A binder for this site on thiazole tautomerase (TenI) faces a chemically mixed, largely helical surface. Hydrophobic side chains lie beside acidic groups, serines and exposed backbone, so covering the nonpolar patch risks stripping water from polar groups that then need new partners. All structures and binding effects described here are computed predictions, and none has been measured.

Target sequence: MKNELHVISNGHMPFEELVNVAMQIESEIDYLHIREREKSTKELYKGVESLLKKGFPASKLVINDRIDIAILLNIPRVQLGYRSADVRLVKEKFSYLHVGYSVHSLEEAIVAFKNGADSLVYGHVFPTDCKKGVPARGLEEISDIASCLSIPITAIGGITPENTVDVLTNGVSGIAVMSGIVSSSNPYSKAKSYKESIRKWAEKHV

Starting minibinder: MERREREPYFKFYRDEDGNEMAEVREIVRTLGPDGRVVDRRERRRVYRLADEVARELAEILEARHGDRVERQ

Predicted complex (target, then binder):
């Protein structure tokens, strides 16, 4: 899918609250990444199960790192990173899974691609309060990755409705937002504003 | 409305210290409503890669971009 809107959970709210946010924004986003590193396996399983029972499509979920949760609940997508299980091994043993991988350089992107990653997330591209003290990477390297590799690449970090156009003109397949939507006082309104920025860009770039 | 076309070129070489280098050179053209080029820019970035990664990238790019890949 092109021009995707990914939303990343912040790991700081009770899962019941995350479920409420997810149901508010579902219609306006392409994927919700469940990134809840502090929650136990039991809490995470029950939380994701509750989300599915409320009607959130499994096809819009991405489980960060926790392949076990994805397998147990039949979620077809995971997002892995340097702390996660080996992409090559995961694809070998669970070939049906769509495996995204988080990268921070062209070299990491090439390695992930050769190991069988189905998609990439690259960041952070702009300054963000979520990653204080880490220099923003800009848009030149993600553009080069998009030119080199045939799999989708999504940009993350400091992306706003206003700078979304700058990101999309660099050949990326989508954007990912964490605090700008999940931490907002009105997540639906913010998700809609990002979606509108993407739609306006897409209409101008046939 | 103006459209942008991107035409990447790739070059692989070794630097003076023997490091594998990949150069990405991108020609960006802005087209006017009649399809004529109204602006042309060139961007260039150079990456130092491990030997195996550089070889793998060259193979990927030869398959994807064929005649836009140069090796020295």
């Amino acid at each position: 899918m092109k021009n995707e809107l990914h939303v990343i959970s912040n790991g700081h709210m009770p899962f019941e609250e995350l479920v409420n946010v997810a149901m508010q924004i579902e219609s306006e986003i392409d994927y919700l990444h469940i990134r809840e590193r502090e929650k136990s396996t039991k809490e995470l399983y029950k939380g994701v199960e509750s989300l599915l029972k409320k009607g959130f499509p499994a096809s819009k979920l991405v489980i960060n790192d926790r392949i076990d949760i994805a397998i147990l609940l039949n979620i077809p997508r995971v997002q892995l990173g340097y702390r996660s299980a080996d992409v090559r091994l995961v694809k070998e043993k669970f070939s049906y899974l769509h495996v995204g991988y988080s990268v921070h350089s062209l070299e990491e992107a090439i390695v992930a691609f050769k190991n069988g990653a189905d998609s990439l997330v690259y960041g952070h591209v702009f300054p963000t309060d979520c990653k204080k003290g880490v220099p923003a990477r800009g848009l030149e390297e993600i553009s080069d990755i998009a030119s080199c590799l045939s799999i989708p690449i999504t940009a993350i970090g400091g992306i706003t409705p206003e700078n979304t156009v700058d990101v999309l003109t660099n050949g990326v397949s989508g954007i990912a937002v964490m605090s700008g939507i999940v931490s907002s006082s009105n997540p639906y309104s913010k998700a809609k504003s990002y979606k509108e920025s993407i739609r306006k860009w897409a209409e101008k770039h046939v | 409305m103006e459209r942008r076309e991107r035409e990447p070129y790739f070059k692989f070489y070794r630097d003076e210290d023997g490091n594998e280098m990949a150069e990405v050179r991108e020609i960006v053209r802005t087209l006017g409503p009649d399809g004529r080029v109204v602006d042309r820019r060139e961007r260039r970035r150079v990456y130092r890669l491990a030997d195996e990664v550089a070889r793998e990238l060259a193979e990927i790019l030869e398959a994807r971009h064929g005649d836009r890949v140069e090796r020295q």

The binder has 72 residues, so every residue numbered above 100 belongs to the target. At the start, the binder's strands face the region around E140 and D144, while its helix lies against I110, F113 and C148. Each mutant is made from, and compared with, the best design so far, called the baseline.

## Mutant 1: R45G+R64K

R45G+R64K ranks about level with the starting design, which remains the baseline. Glycine gives up the strand's salt bridges from R45 to E140 and D144. In the helix, lysine keeps the hydrogen bonds to the backbone of S147 and L149 but loses A146. New contacts from E26 to S147 and from R43 to S143 may compensate.

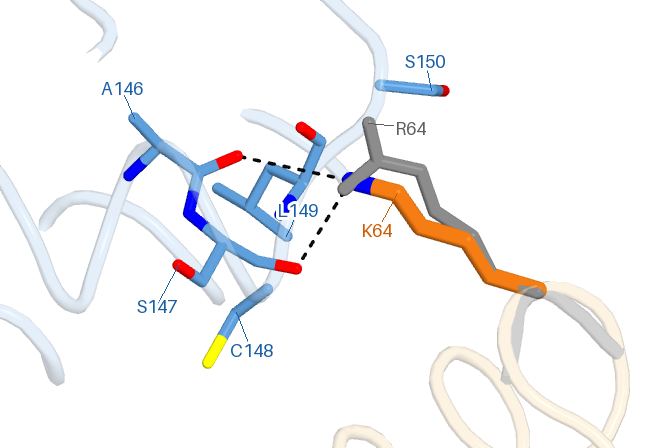
R64K beside target residues A146 to S150, with the old side chain gray, the new one orange and the target's residues blue. Here and below, any dashes link polar atoms that lie close in one sampled model; the description keeps to bonds found in a majority of the models.

## Mutant 2: E56A+H65F

E56A+H65F is predicted to be tolerated, without a gain, and is not kept. Alanine still rests against K114, whereas phenylalanine cannot reproduce the histidine's hydrogen bond to the S147 backbone. Neither original helix side chain appears essential.

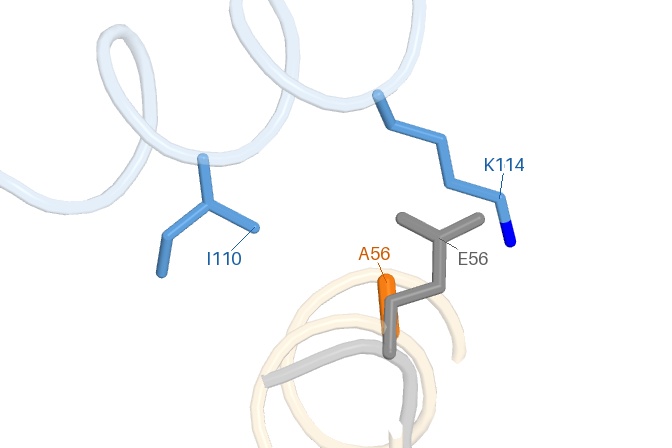
E56A with target residues I110 and K114.

## Mutant 3: Y47Q+A50R

Y47Q+A50R ranks far worse. On the third strand, Y47 lies against L106, E141 and D144 and hydrogen-bonds to D144, while glutamine retains only L106. A new salt bridge from loop residue R50 to E107 does not rescue the pair. The likely cost is the loss of a ring and hydroxyl suited to a part-nonpolar, part-acidic patch.

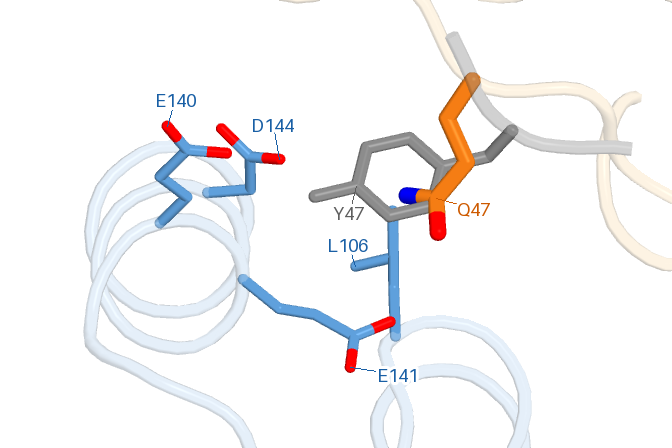
Y47Q among target residues L106, E140, E141 and D144.

## Mutant 4: E26R+R45N

The predicted effect of E26R+R45N is neutral, and the baseline stands. Asparagine replaces the R45 salt bridges with a hydrogen bond to D144. On the second strand, where E26 only grazes the target, arginine hydrogen-bonds to S143 and S147 and pairs with D144, as R43 now does too. Positive charge can apparently reach this patch from several positions.

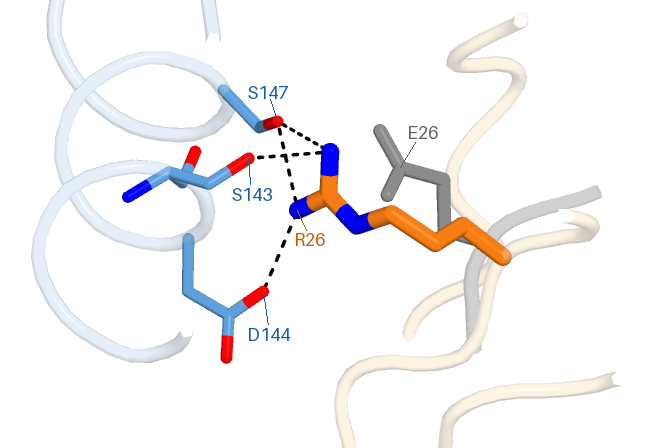
E26R facing target residues S143, D144 and S147.

## Mutant 5: V24Y+Y47V

V24Y+Y47V is predicted to be severely damaging. Both strand residues originally contact D144, but the mutant cannot be placed reliably, so its contacts are unknown. A tyrosine at 24 does not seem to substitute for one at 47.

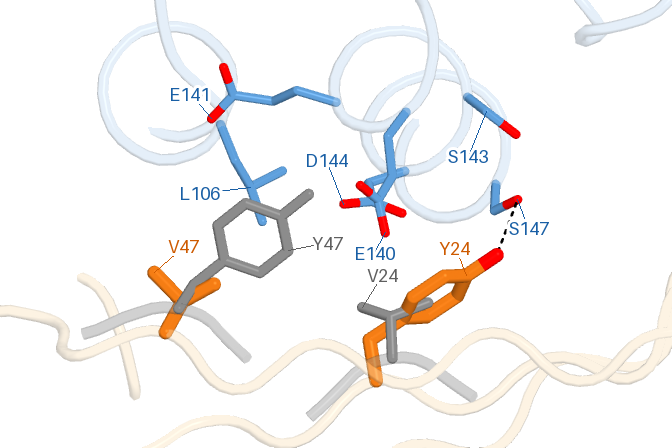
Y47V and V24Y with nearby target residues, including L106, E141 and D144.

## Mutant 6: R6E+V24T

With R6E+V24T, the modelled interface deteriorates sharply. On the first strand, R6 hydrogen-bonds to the T169 backbone and lies against N170; glutamate finds no lasting partner, and the binder shifts. Threonine adds a hydrogen bond to D144. Charge reversal near an acidic surface is a plausible cause, although a polar residue at 24 may contribute.

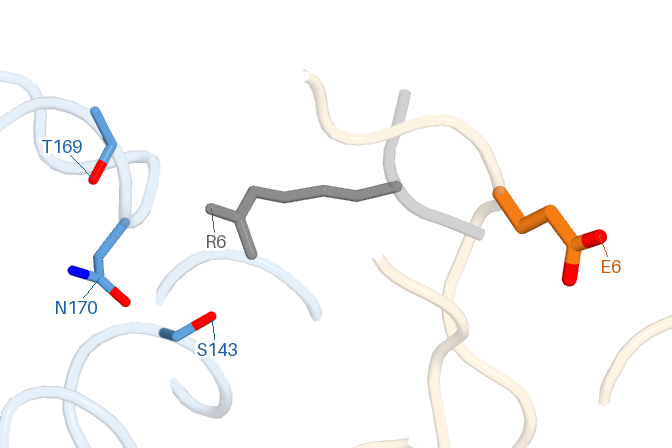
R6E near target residues S143, T169 and N170.

## Mutant 7: V24I+L61V

V24I+L61V ranks better and becomes the baseline. The partners are unchanged: strand position 24 meets D144 with a larger side chain, and helix position 61 meets C148 with a smaller one. Elsewhere, M1 reaches V206, R4 reaches H205 and E26 hydrogen-bonds to S147. Redistributing nonpolar bulk may seat the binder better, but neither mutation can be credited alone.

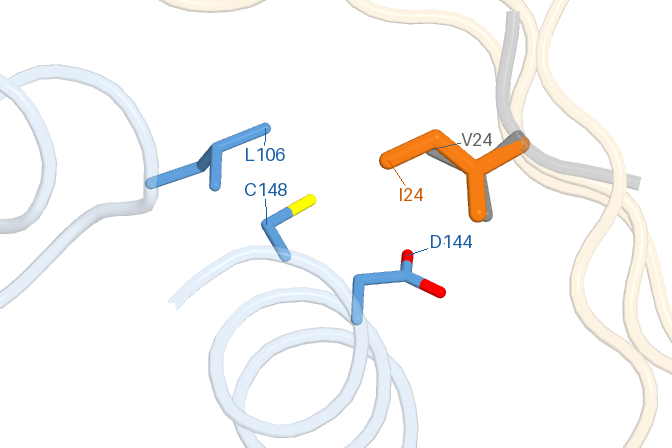
V24I with target residues L106, D144 and C148.

## Mutant 8: Y47K+L57Y

The predicted effect of Y47K+L57Y is strongly negative. Lysine forms a salt bridge with D144 but loses E141, while the helix tyrosine adds L106 to its contacts with I110 and C148. R4 and R6 both lose contacts. Charge pairing may be a poor replacement for the ring at 47, or the extra bulk at 57 may disturb the fit.

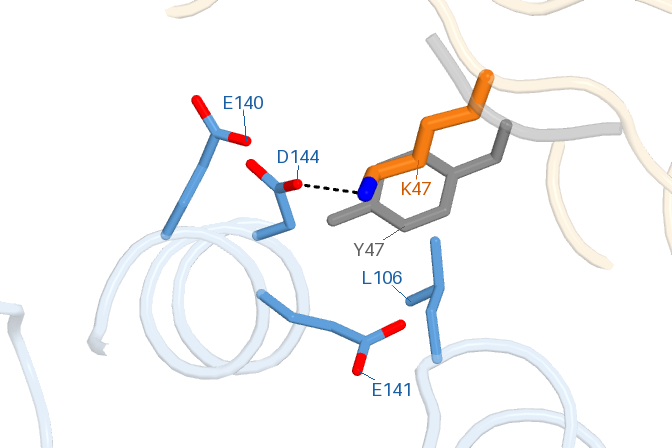
Y47K beside target residues L106, E140, E141 and D144.

## Mutant 9: P8Q+L49R

P8Q+L49R ranks far worse, and no dependable binding geometry emerges. In the baseline, P8 on the first strand rests on S147, and L49 on the third just brushes E107. These modest contacts do not explain so large a drop.

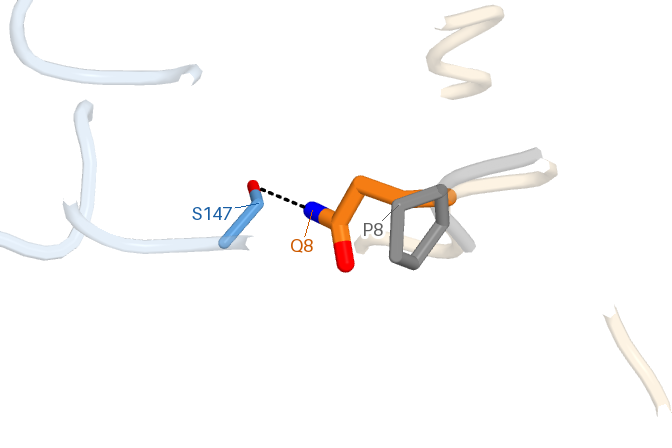
P8Q next to target residue S147.

## Mutant 10: I24R+V53Y

I24R+V53Y is predicted to be highly damaging. Arginine gains a salt bridge with D144 and a hydrogen bond to S147, while the helix tyrosine exchanges the valine's contact with I110 for V111. M1, R4 and R6 lose contacts. Both replacements may be too large for their sites, whatever polar bonds they add.

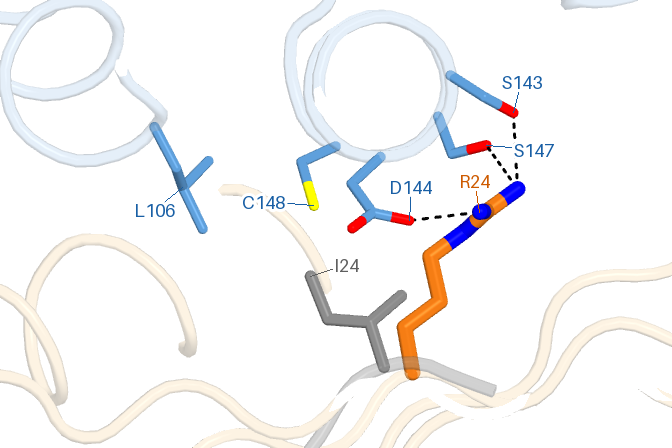
I24R among target residues including D144, S147 and C148.

## Mutant 11: R45Y+E56Y

The modelled interface deteriorates greatly with R45Y+E56Y, leaving the binder's placement uncertain. Tyrosine cannot supply the R45 salt bridges to E140 and D144, and another ring replaces E56 beside K114. Since both positions accept smaller residues in earlier mutants, bulk is a likelier explanation than lost charge alone.

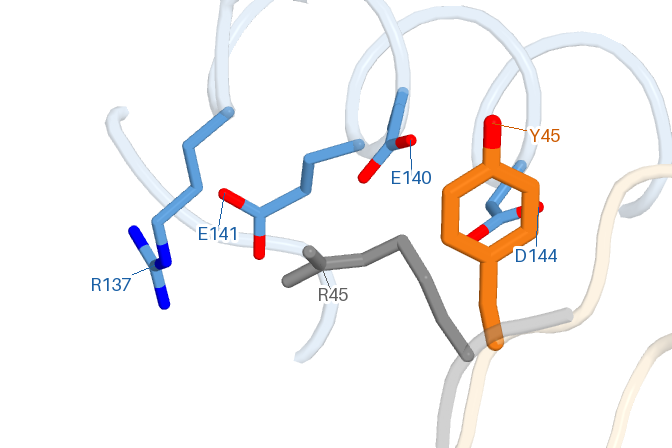
R45Y laid onto the baseline pose, with target residues R137, E140, E141 and D144.

## Mutant 12: R4L+R64M

R4L+R64M ranks about the same as the baseline and is not carried forward. On the first strand, leucine loses the hydrogen bond to H205 but touches both H205 and T169. Methionine gives up the R64 hydrogen bonds to the target backbone and lies along C148, L149 and S150. Nonpolar contact appears to offset the lost polar bonds.

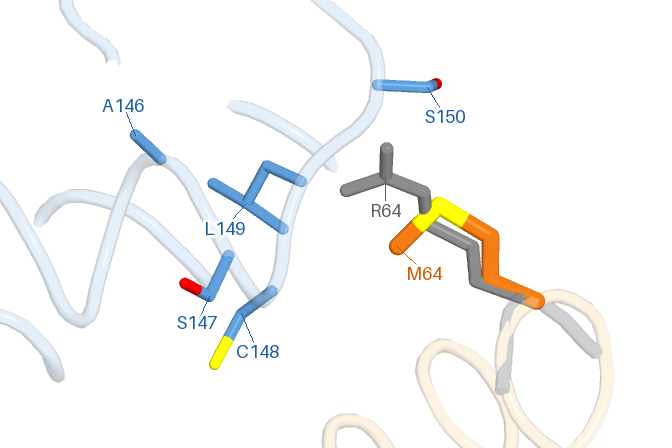
R64M alongside target residues A146 to S150.

## Mutant 13: R45D+V53K

R45D+V53K has a strongly negative predicted effect and yields no trustworthy complex. Aspartate would put negative charge where arginine pairs with E140 and D144, and lysine would put a charged group where valine meets E107 and I110. Repulsion at 45 and poorer nonpolar packing at 53 are both plausible.

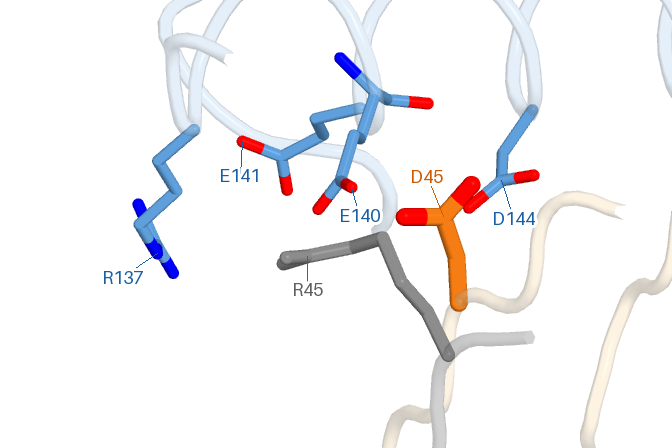
R45D laid onto the baseline pose, near target residues R137, E140, E141 and D144.

## Mutant 14: M1G+E26L

M1G+E26L is predicted to be advantageous, and both mutations join the baseline. Neither new residue makes much contact: the terminal glycine loses V206, and leucine loses the E26 hydrogen bonds to S143 and S147. However, R6 trades the T169 backbone for hydrogen bonds to the S143 backbone and to S147, and R64 gains the C148 backbone. R4 and R45 lose some packing. Removing the carboxylate may free the serines for R6, though the two mutations are not tested separately.

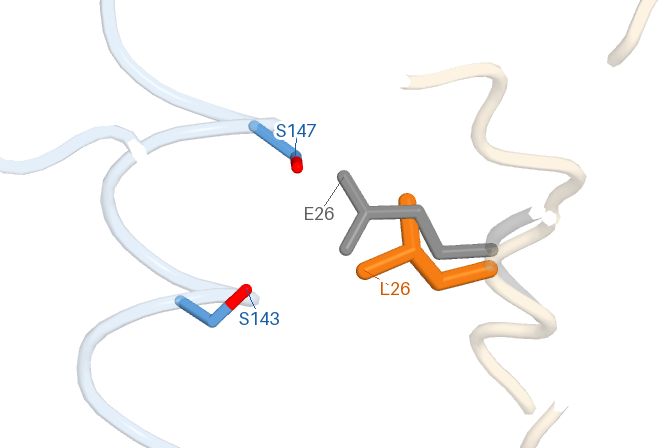
E26L facing target residues S143 and S147.

## Mutant 15: A50P+E70R

A50P+E70R is predicted to be tolerated but no better, so the baseline holds. The loop proline sits against E107, which alanine hardly reaches. Position 70, on the fourth strand, has no persistent target contact with either charge.

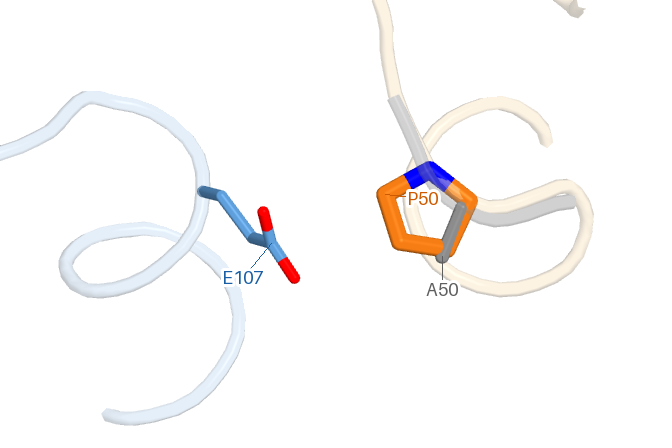
A50P beside target residue E107.

## Mutant 16: R43K+R64Q

R43K+R64Q ranks worse. In this baseline, R43 on the third strand hydrogen-bonds to S143 and the E140 backbone and pairs with D144; lysine merely skims N170. Glutamine keeps only the C148 backbone bond among those of R64, and R6 returns to T169. Because other replacements at 64 are tolerated, losing the branched hydrogen-bonding group of R43 may be the larger cost.

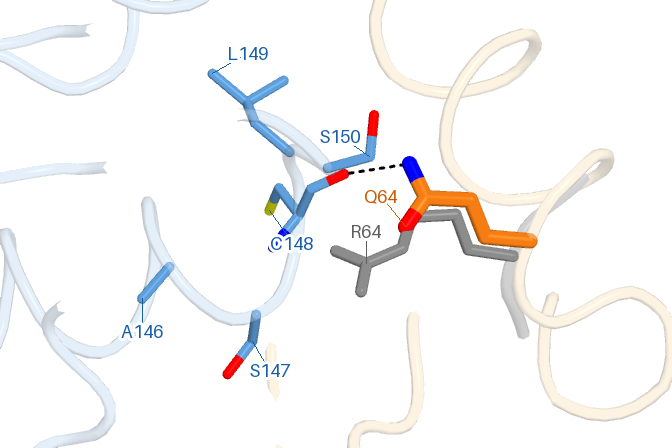
R64Q with target residues A146 to S150.

## Mutant 17: R6Y+L57I

Under R6Y+L57I, the modelled interface deteriorates severely. Tyrosine contacts T169 and N170 but loses the arginine's hydrogen bonds to S143, S147 and N170. Isoleucine keeps I110 and exchanges C148 for L106, and R64 also loses C148. Either the reduced polar network or the thinner coverage of C148 could be responsible.

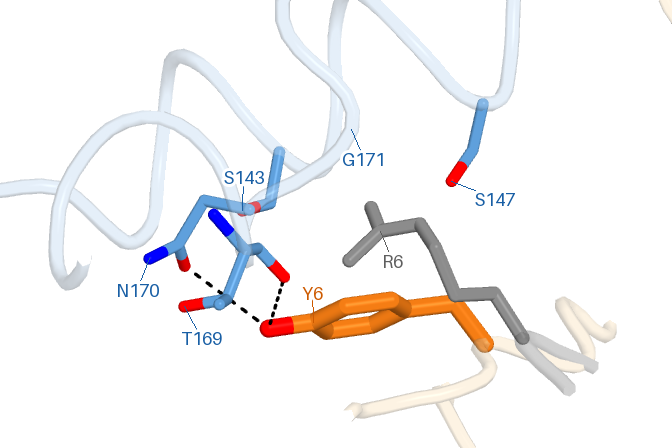
R6Y among target residues S143, S147, T169, N170 and G171.

## Mutant 18: R45Y+A50D

R45Y+A50D ranks far worse, with no reliable bound arrangement. It removes the arginine that pairs with E140 and introduces an acid near E107. Tyrosine at 45 again accompanies a lost pose, which points toward that mutation, though repulsion at 50 may add to it.

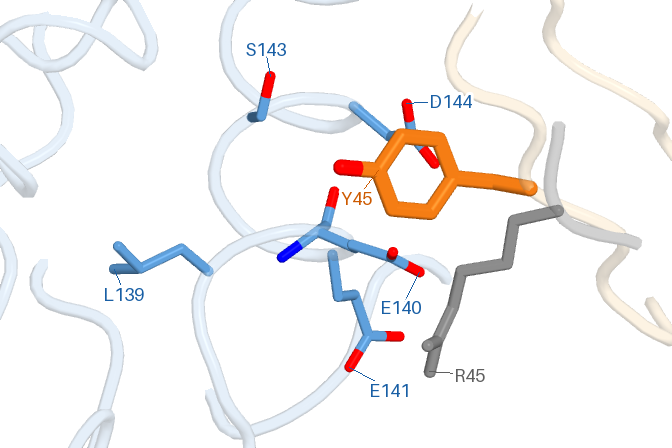
R45Y laid onto the baseline pose, with target residues including E140, E141 and D144.

## What the predictions favor

The best design overall carries M1G+V24I+E26L+L61V. It ranks far better than the start, and its interface is predicted with confidence.

Final sequence: GERREREPYFKFYRDEDGNEMAEIRLIVRTLGPDGRVVDRRERRRVYRLADEVARELAEIVEARHGDRVERQ

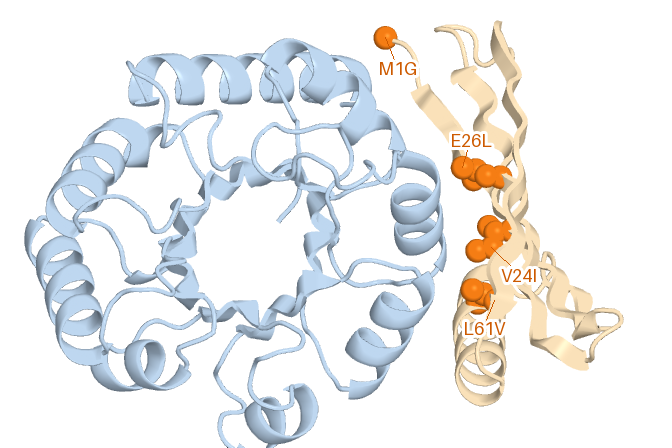
The whole final complex, with the target pale blue, the binder pale orange and the side chains that differ from the start as orange spheres.

Because every mutant changes two residues, preferences at single positions are inferences. On the strands, the predictions favor tyrosine at 47, spanning L106 and the acidic E141 and D144; every mutant replacing it ranks far worse. They also favor arginines at 6 and 43 for the target's serines, backbone and carboxylates. Position 24 suits a medium aliphatic residue such as isoleucine, even beside D144, and position 26 needs no hydrogen bonds of its own.

On the helix, the favored surface is aliphatic, with V53, L57, I60 and V61 covering I110, F113, C148 and L149. F10 adds to this from the first strand, although it and I60 are untested. R64 engages the target backbone, but lysine and methionine are tolerated there in earlier baselines, as are small neutral residues in place of R45.

The predictions argue against tyrosine or an acid at 45, bulky or charged replacements at 24 and 53, and disturbing R6, Y47 or L57. An added salt bridge is not enough to justify a mutation, since several mutants gain one and still rank far worse.